Mutating a minibinder against a Solanaceae GDSL esterase/lipase

The target was GDSL esterase/lipase At5g03980-like from Solanaceae, possibly just one domain of it: NKVLQKAIVFMVQSGFNDYKYSLLHTESISEVSKLVPDVVETIKSSIEQLIKDAEAKHFVVSGIIPIGCLPGFRTMFPDNSRKIQCHKGLNFFATLHNDHLWQALEELRLMFPEVEIIYADYFKAFMTILRNHAFLGFKTK

The starting design was a 64-residue minibinder: ESLRELILELHFFVLIAEILYILLENSGDEEEKEKEKEELEERIKNFIDDFSKKSNYSVIIIDF

Predicted structure:
Amino acid sequence: NKVLQKAIVFMVQSGFNDYKYSLLHTESISEVSKLVPDVVETIKSSIEQLIKDAEAKHFVVSGIIPIGCLPGFRTMFPDNSRKIQCHKGLNFFATLHNDHLWQALEELRLMFPEVEIIYADYFKAFMTILRNHAFLGFKTK
Amino acid sequence: ESLRELILELHFFVLIAEILYILLENSGDEEEKEKEKEELEERIKNFIDDFSKKSNYSVIIIDF
Repeated sequence: NKVLQKAIVFMVQSGFNDYKYSLLHTESISEVSKLVPDVVETIKSSIEQLIKDAEAKHFVVSGIIPIGCLPGFRTMFPDNSRKIQCHKGLNFFATLHNDHLWQALEELRLMFPEVEIIYADYFKAFMTILRNHAFLGFKTK
Repeated sequence: ESLRELILELHFFVLIAEILYILLENSGDEEEKEKEKEELEERIKNFIDDFSKKSNYSVIIIDF
């Protein structure tokens, strides 16, 4: 199956739903953090399978967003500490996931040097947009 | 080389669009949200279609 040789495969916010489920069921952030290696390994294995079984050559893999900045998550874990009012513990958790993911992508790059893997830093981009949301106002009228 | 430049442009567009979509999902004004979401989804579709025509590559989005 050489279906994906001419495809750009986007892996968007992989693992986010698994973490959301765990956080909603009253697990602490430190307990959800224990899931990170398994979630990242699942993402890595999925990419590897697409390379081997579908001959995918081009990936864009996103990190997760700063979930501590989302209203629903902030109300679940009250911490009104600063200007954007983002929950620091949840954002640190997101960076932990993203760091593990980055390492897994480096391992994939070494294993498959002919495959292009781009890491999309959604965390940084999301924070940039939040800090500059006033500039987005012209688009909404 | 030129493919790489197109992929980077697509990447930035998809990144911005996905983040805006998430922000719209989490805002409080339901009426404006729905109109803006439809406009954003149309822009995403059009940009992806244009990329596919220029590059002769398909775009696959996977959300685990």

The site had two parts. The binder's strand paired with the target strand running through Ile8, Phe10 and Val12. Its first helix lay across the same side chains and reached a helical patch bearing the target's Tyr122, Phe126 and Ile129, while its second helix touched target Ile8.

Nothing was measured in a lab, so every structure and outcome here is a computed prediction. Each mutant was compared with the working design, the best so far, and only mutants that beat it were carried forward.

E9Q, in the first helix, was computed to be flat for binding against the starting design. Neither glutamate nor glutamine had a lasting contact with the target, which probably explains why the charge was dispensable. Nearby, binder His11 picked up target Phe10.

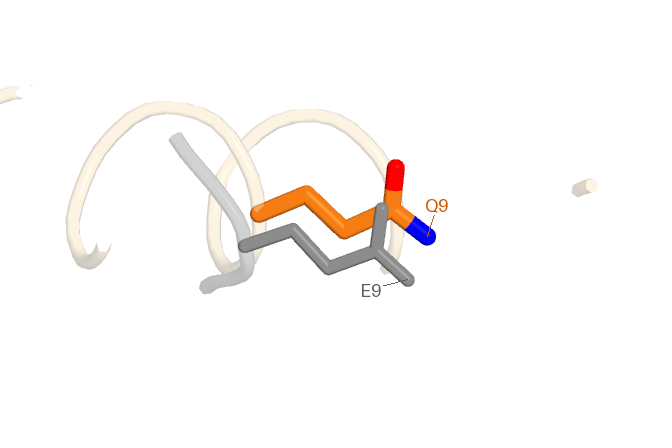
E9Q is shown with the old side chain gray and the new one orange; target residues, blue in close-ups, are too distant to appear here. Each close-up shows one of several predicted models, with close polar atoms joined by dashes; some don't hold up in repeat predictions, and the text doesn't count them.

For the N26E mutant, the predicted strength of binding persisted. Glutamate, late in the first helix, rested against target Pro71 as asparagine had. Binder Leu23 and Ile61 lost touch with target Phe126 and Phe10, respectively, at no evident cost.

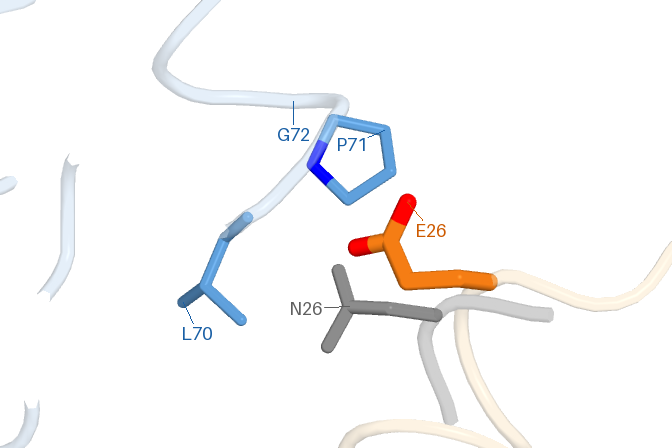
N26E is shown beside target Leu70, Pro71 and Gly72.

In silico, the N26Y mutant's affinity was on par with the working design. The larger ring reached target Leu70 as well as Pro71, but covering more of this nonpolar surface brought no benefit. Asparagine stayed.

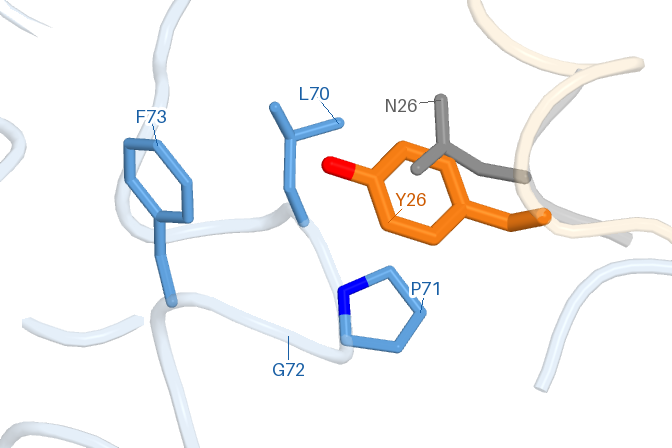
N26Y is shown with target Leu70, Pro71, Gly72 and Phe73.

Once Y57H+I62V was introduced, the modelled interaction persisted essentially unaltered. In the loop before the binder's strand, histidine kept tyrosine's contacts with target Lys6, Ala7 and Ile8 but lost His58. Within the strand, valine gave up target Val9 while retaining Met11 and the backbone hydrogen bonds, which may have mattered more.

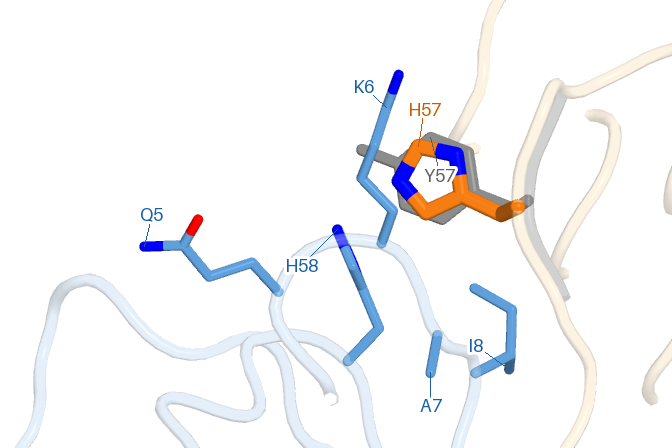
Y57H is shown with target Lys6, Ala7, Ile8 and His58.

Computed against the working design, E36P was flat for binding. Proline often disrupts helices, yet it was tolerated in this part of the second helix, where neither residue engaged the target steadily.

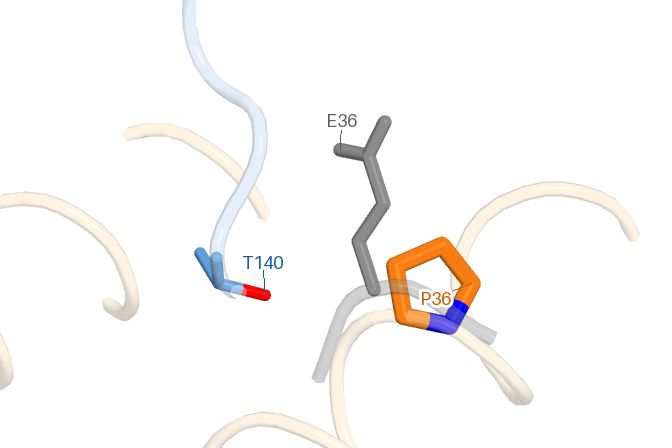
E36P is shown near target Thr140.

For the E36H+F64R mutant, predicted binding strength held steady. Position 36 still had no lasting partner. At the binder's tail, phenylalanine had leaned on target Met11, Ser14 and Ser46, whereas arginine only grazed Val12, Ser14, Gly15 and Asn17. Binder His11 again met target Phe10. The terminal ring seemed expendable.

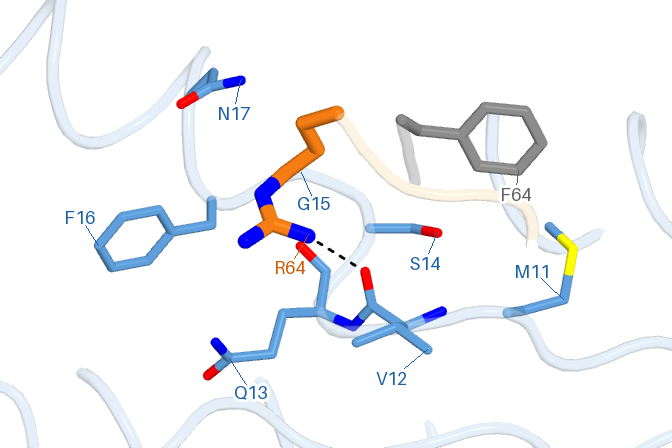
F64R is shown along the target stretch from Met11 to Asn17.

In silico, the I60K mutant's affinity matched the working design's. This strand side chain traded target Val9 for Leu4, while its backbone stayed hydrogen bonded to Ile8 and Phe10. Strands pair through main-chain atoms, which may be why so different a residue was accepted.

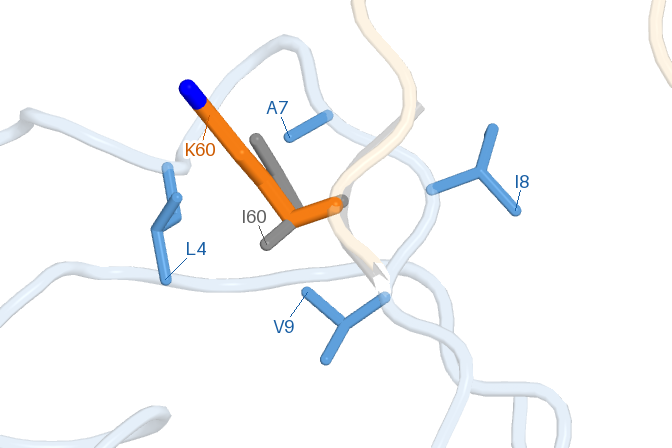
I60K is shown with target Leu4, Ala7, Ile8 and Val9.

Once V59F was introduced, the predicted interaction weakened sharply. Valine, in the binder's strand, had sat against target Phe10. The mutant could not be placed reliably on the target, so its contacts are unknown, though a bulky ring may have crowded the paired strands.

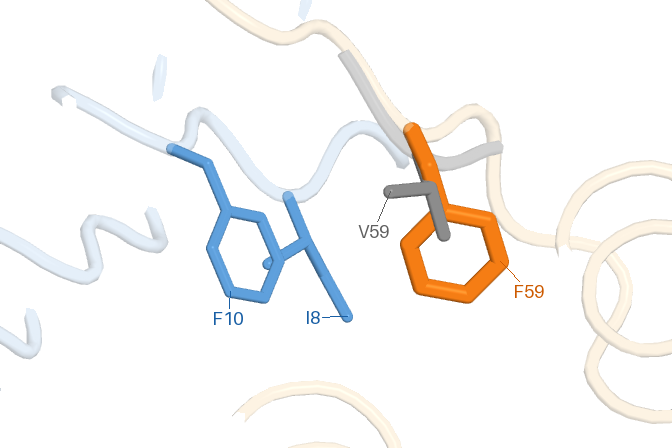
V59F is shown with target Ile8 and Phe10.

V14L+I60V was computed to be positive for binding and became the working design. In the first helix, leucine kept valine's contact with target Phe10. In the strand, Val60 lost target Val9 but preserved the backbone pairing. Binder His11 gained target Phe10 and binder Phe64 gained Ile43, while binder Ile7, Leu23 and Ile61 lost His58, Phe126 and Phe10, respectively. Leucine may fill the space beside Phe10 better, but neither mutation was tested alone.

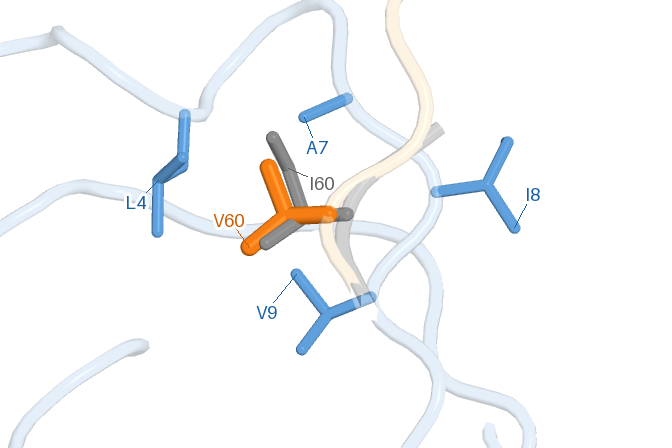
I60V is shown with target Leu4, Ala7, Ile8 and Val9.

For the F64N mutant, the predicted strength of binding grew, and the mutation was kept. The terminal asparagine retained target Ser14 and a backbone hydrogen bond to Asn17, shedding the ring's contacts with Met11, Ile43 and Ser46. Binder Ile61 also left target Val12. Lost contacts do not explain a gain, although a small polar residue plausibly suits this polar target loop.

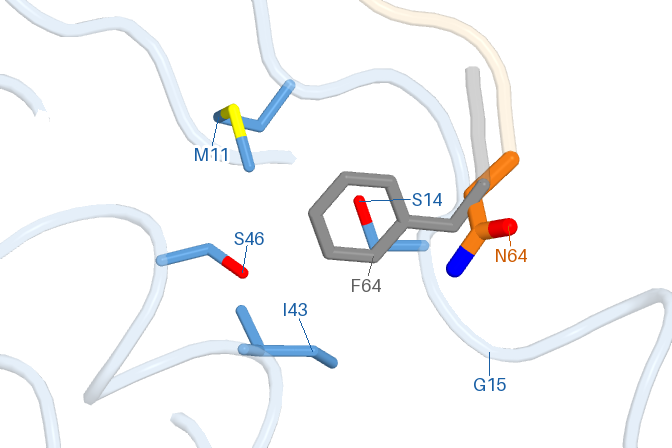
F64N is shown with target Met11, Ser14, Gly15, Ile43 and Ser46.

In silico, the E18R+Y57R mutant's affinity declined relative to the working design. In the first helix, Arg18 touched target Gln13 in place of Val12 and Tyr122. Arg57 kept target Lys6 and Ile8 and hydrogen bonded to His58, but lost Ala7. Next door, binder Ser58 lost its hydrogen bonds to target Lys6, suggesting a frayed strand pairing, though either mutation could be responsible.

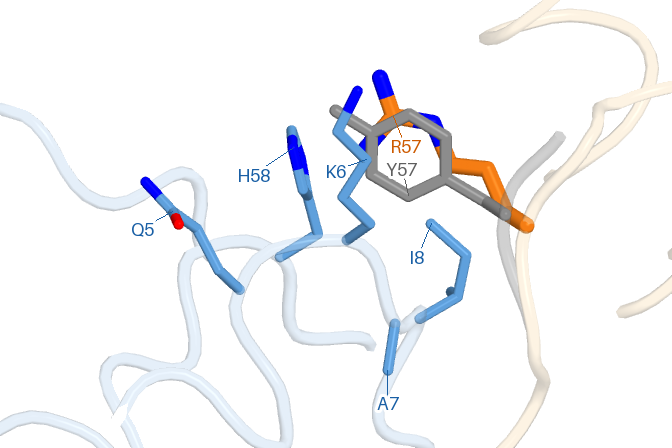
Y57R is shown with target Lys6, Ala7, Ile8 and His58.

Once H11A was introduced, the modelled interaction strengthened, and alanine was carried forward. Histidine had touched target Phe10, Val60 and Ala120. Alanine kept only Phe10 of these, but the binder's backbone at positions 11 and 15 now hydrogen bonded to target Tyr122. The smaller side chain probably let the first helix settle differently. Consistent with that, binder Glu18 left target Tyr122 and hydrogen bonded to Gln13, binder Ile19 lost Ala125, and binder Ile22 moved from Ile65 to Leu70.

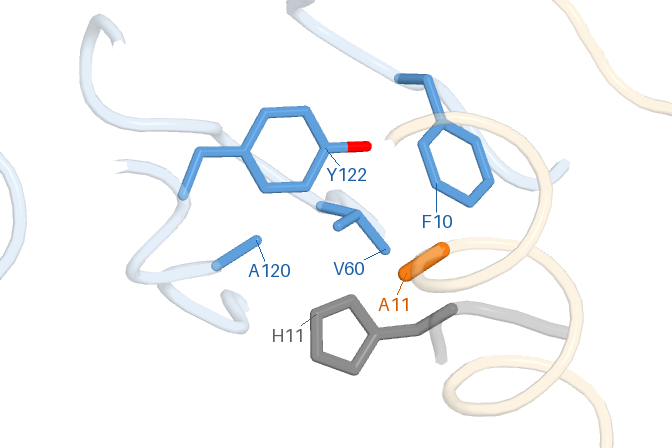
H11A is shown with target Phe10, Val60, Ala120 and Tyr122.

Computed against the working design, N56F was flat for binding. Both residues merely brushed target Lys6 from the binder's loop, so the ring apparently found nowhere to bury itself.

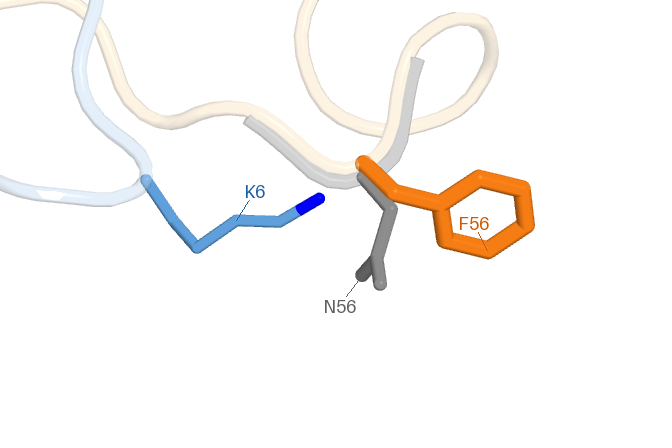
N56F is shown beside target Lys6.

For the E18V mutant, predicted binding strength grew, and valine joined the working design. It replaced glutamate's hydrogen bond to target Gln13 with simple packing. Binder Phe12 also reached target Ile129, and the backbone of binder Asn56 bonded to target Lys6. Burying a charge means stripping away its water, so a compact neutral residue may be cheaper here. That would also fit the earlier decline with arginine, though that mutant carried a second mutation.

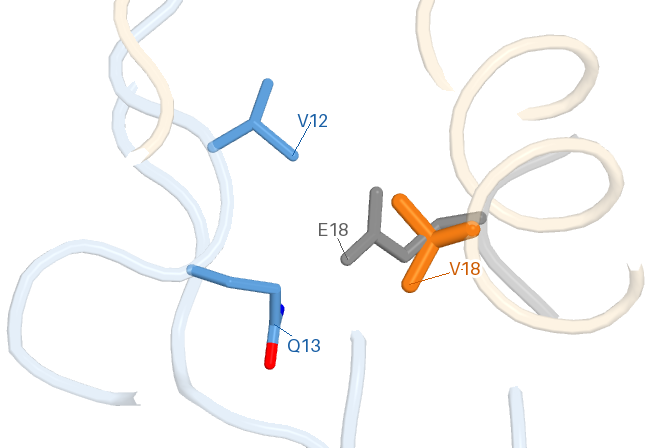
E18V is shown with target Val12 and Gln13.

In silico, the F51K mutant's affinity fell far below the working design's. Phenylalanine had linked the second helix to target Ile8, whereas lysine found no stable partner. Binder Leu3 and Leu6 moved onto Ile8, but contacts from binder Ala11, Phe12 and Asn56 to target Phe10, Ile129 and Lys6 disappeared. A charge in this greasy spot seems to have disturbed the wider fit.

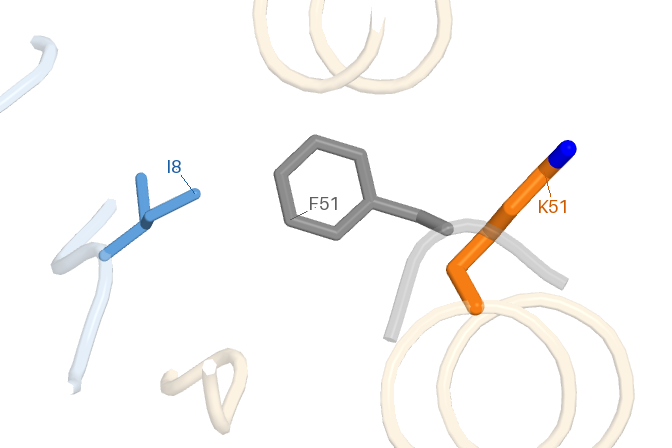
F51K is shown with target Ile8.

Once L10Y was introduced, the predicted interaction weakened greatly. Leucine had pressed on target Phe10 from the first helix. Tyrosine held no steady contact, and binder Ala11 and Phe12 lost target Phe10 and Ile129. New contacts elsewhere, including binder Val59 with Phe10, did not compensate. The larger, hydroxyl-tipped ring probably did not fit.

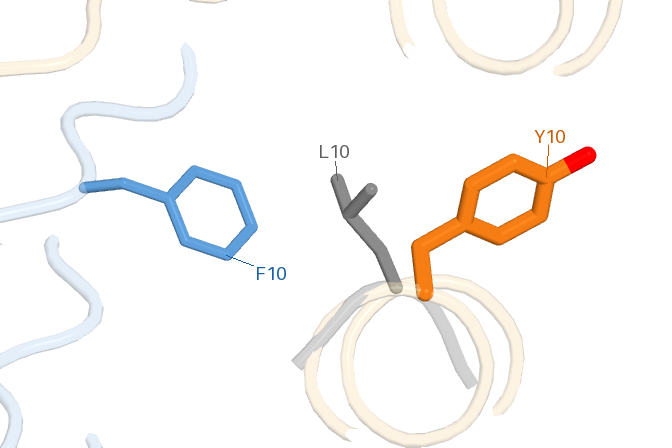
L10Y is shown with target Phe10.

Computed against the working design, I22H+L23Q+N56G was positive for binding, and all three mutations were kept. In the first helix, His22 retained isoleucine's contact with target Leu70 and added Phe16, while position 23 remained off the interface. In the loop, Gly56 lost the backbone hydrogen bond to target Lys6 and only skimmed it. Packing between the histidine and phenylalanine rings is a plausible explanation, but the credit cannot be divided.

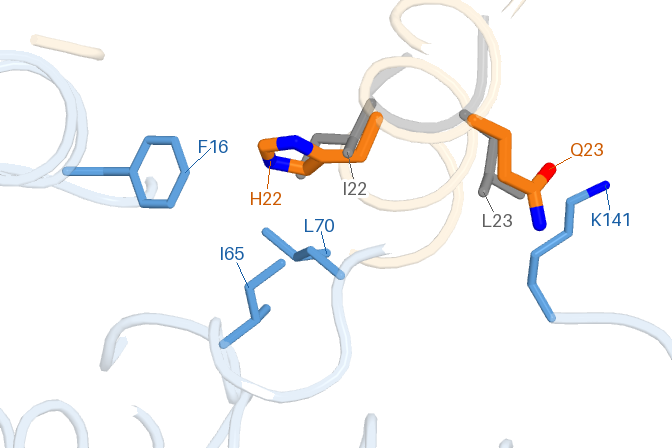
I22H+L23Q is shown with target Phe16, Ile65, Leu70 and Lys141.

That mutant was the best design overall, with predicted binding far better than at the start. It carried H11A+V14L+E18V+I22H+L23Q+N56G+I60V+F64N: ESLRELILELAFFLLIAVILYHQLENSGDEEEKEKEKEELEERIKNFIDDFSKKSGYSVVIIDN

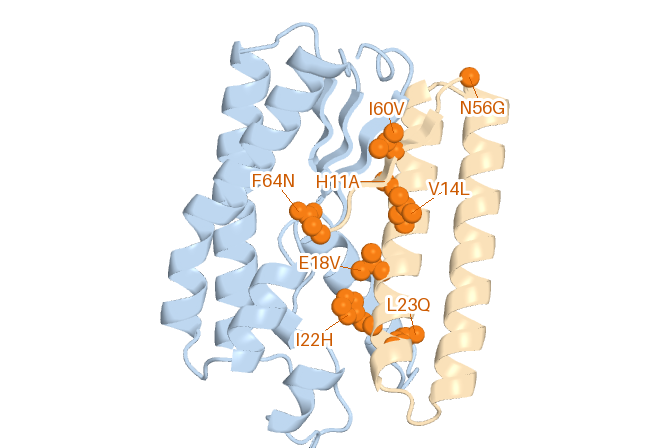
The final complex is shown with the target pale blue, the binder pale orange and the mutated side chains as orange spheres.

For this target, the predictions favor a binder that pairs with its strand and covers Ile8 and Phe10 with well-fitted nonpolar side chains. Binder Ser58, Val60 and Ile62 supplied the backbone pairing, with some freedom of side chain at 60 and 62. Binder Leu10, Ala11 and Leu14 surrounded target Phe10, while Ile7, Phe51 and Tyr57 covered target Ile8. Binder Leu15 and Ile19 met the target's helical patch, and Arg4 formed a salt bridge with target Glu116.

The predictions also favor a small residue at binder position 11, a compact nonpolar one at 18 and a small polar one at 64. Histidine at 22 is promising, though it was tested only in combination. They argue most strongly against aromatic bulk at 10 or 59 and a charge in place of Phe51, and also against arginines at 18 and 57 together.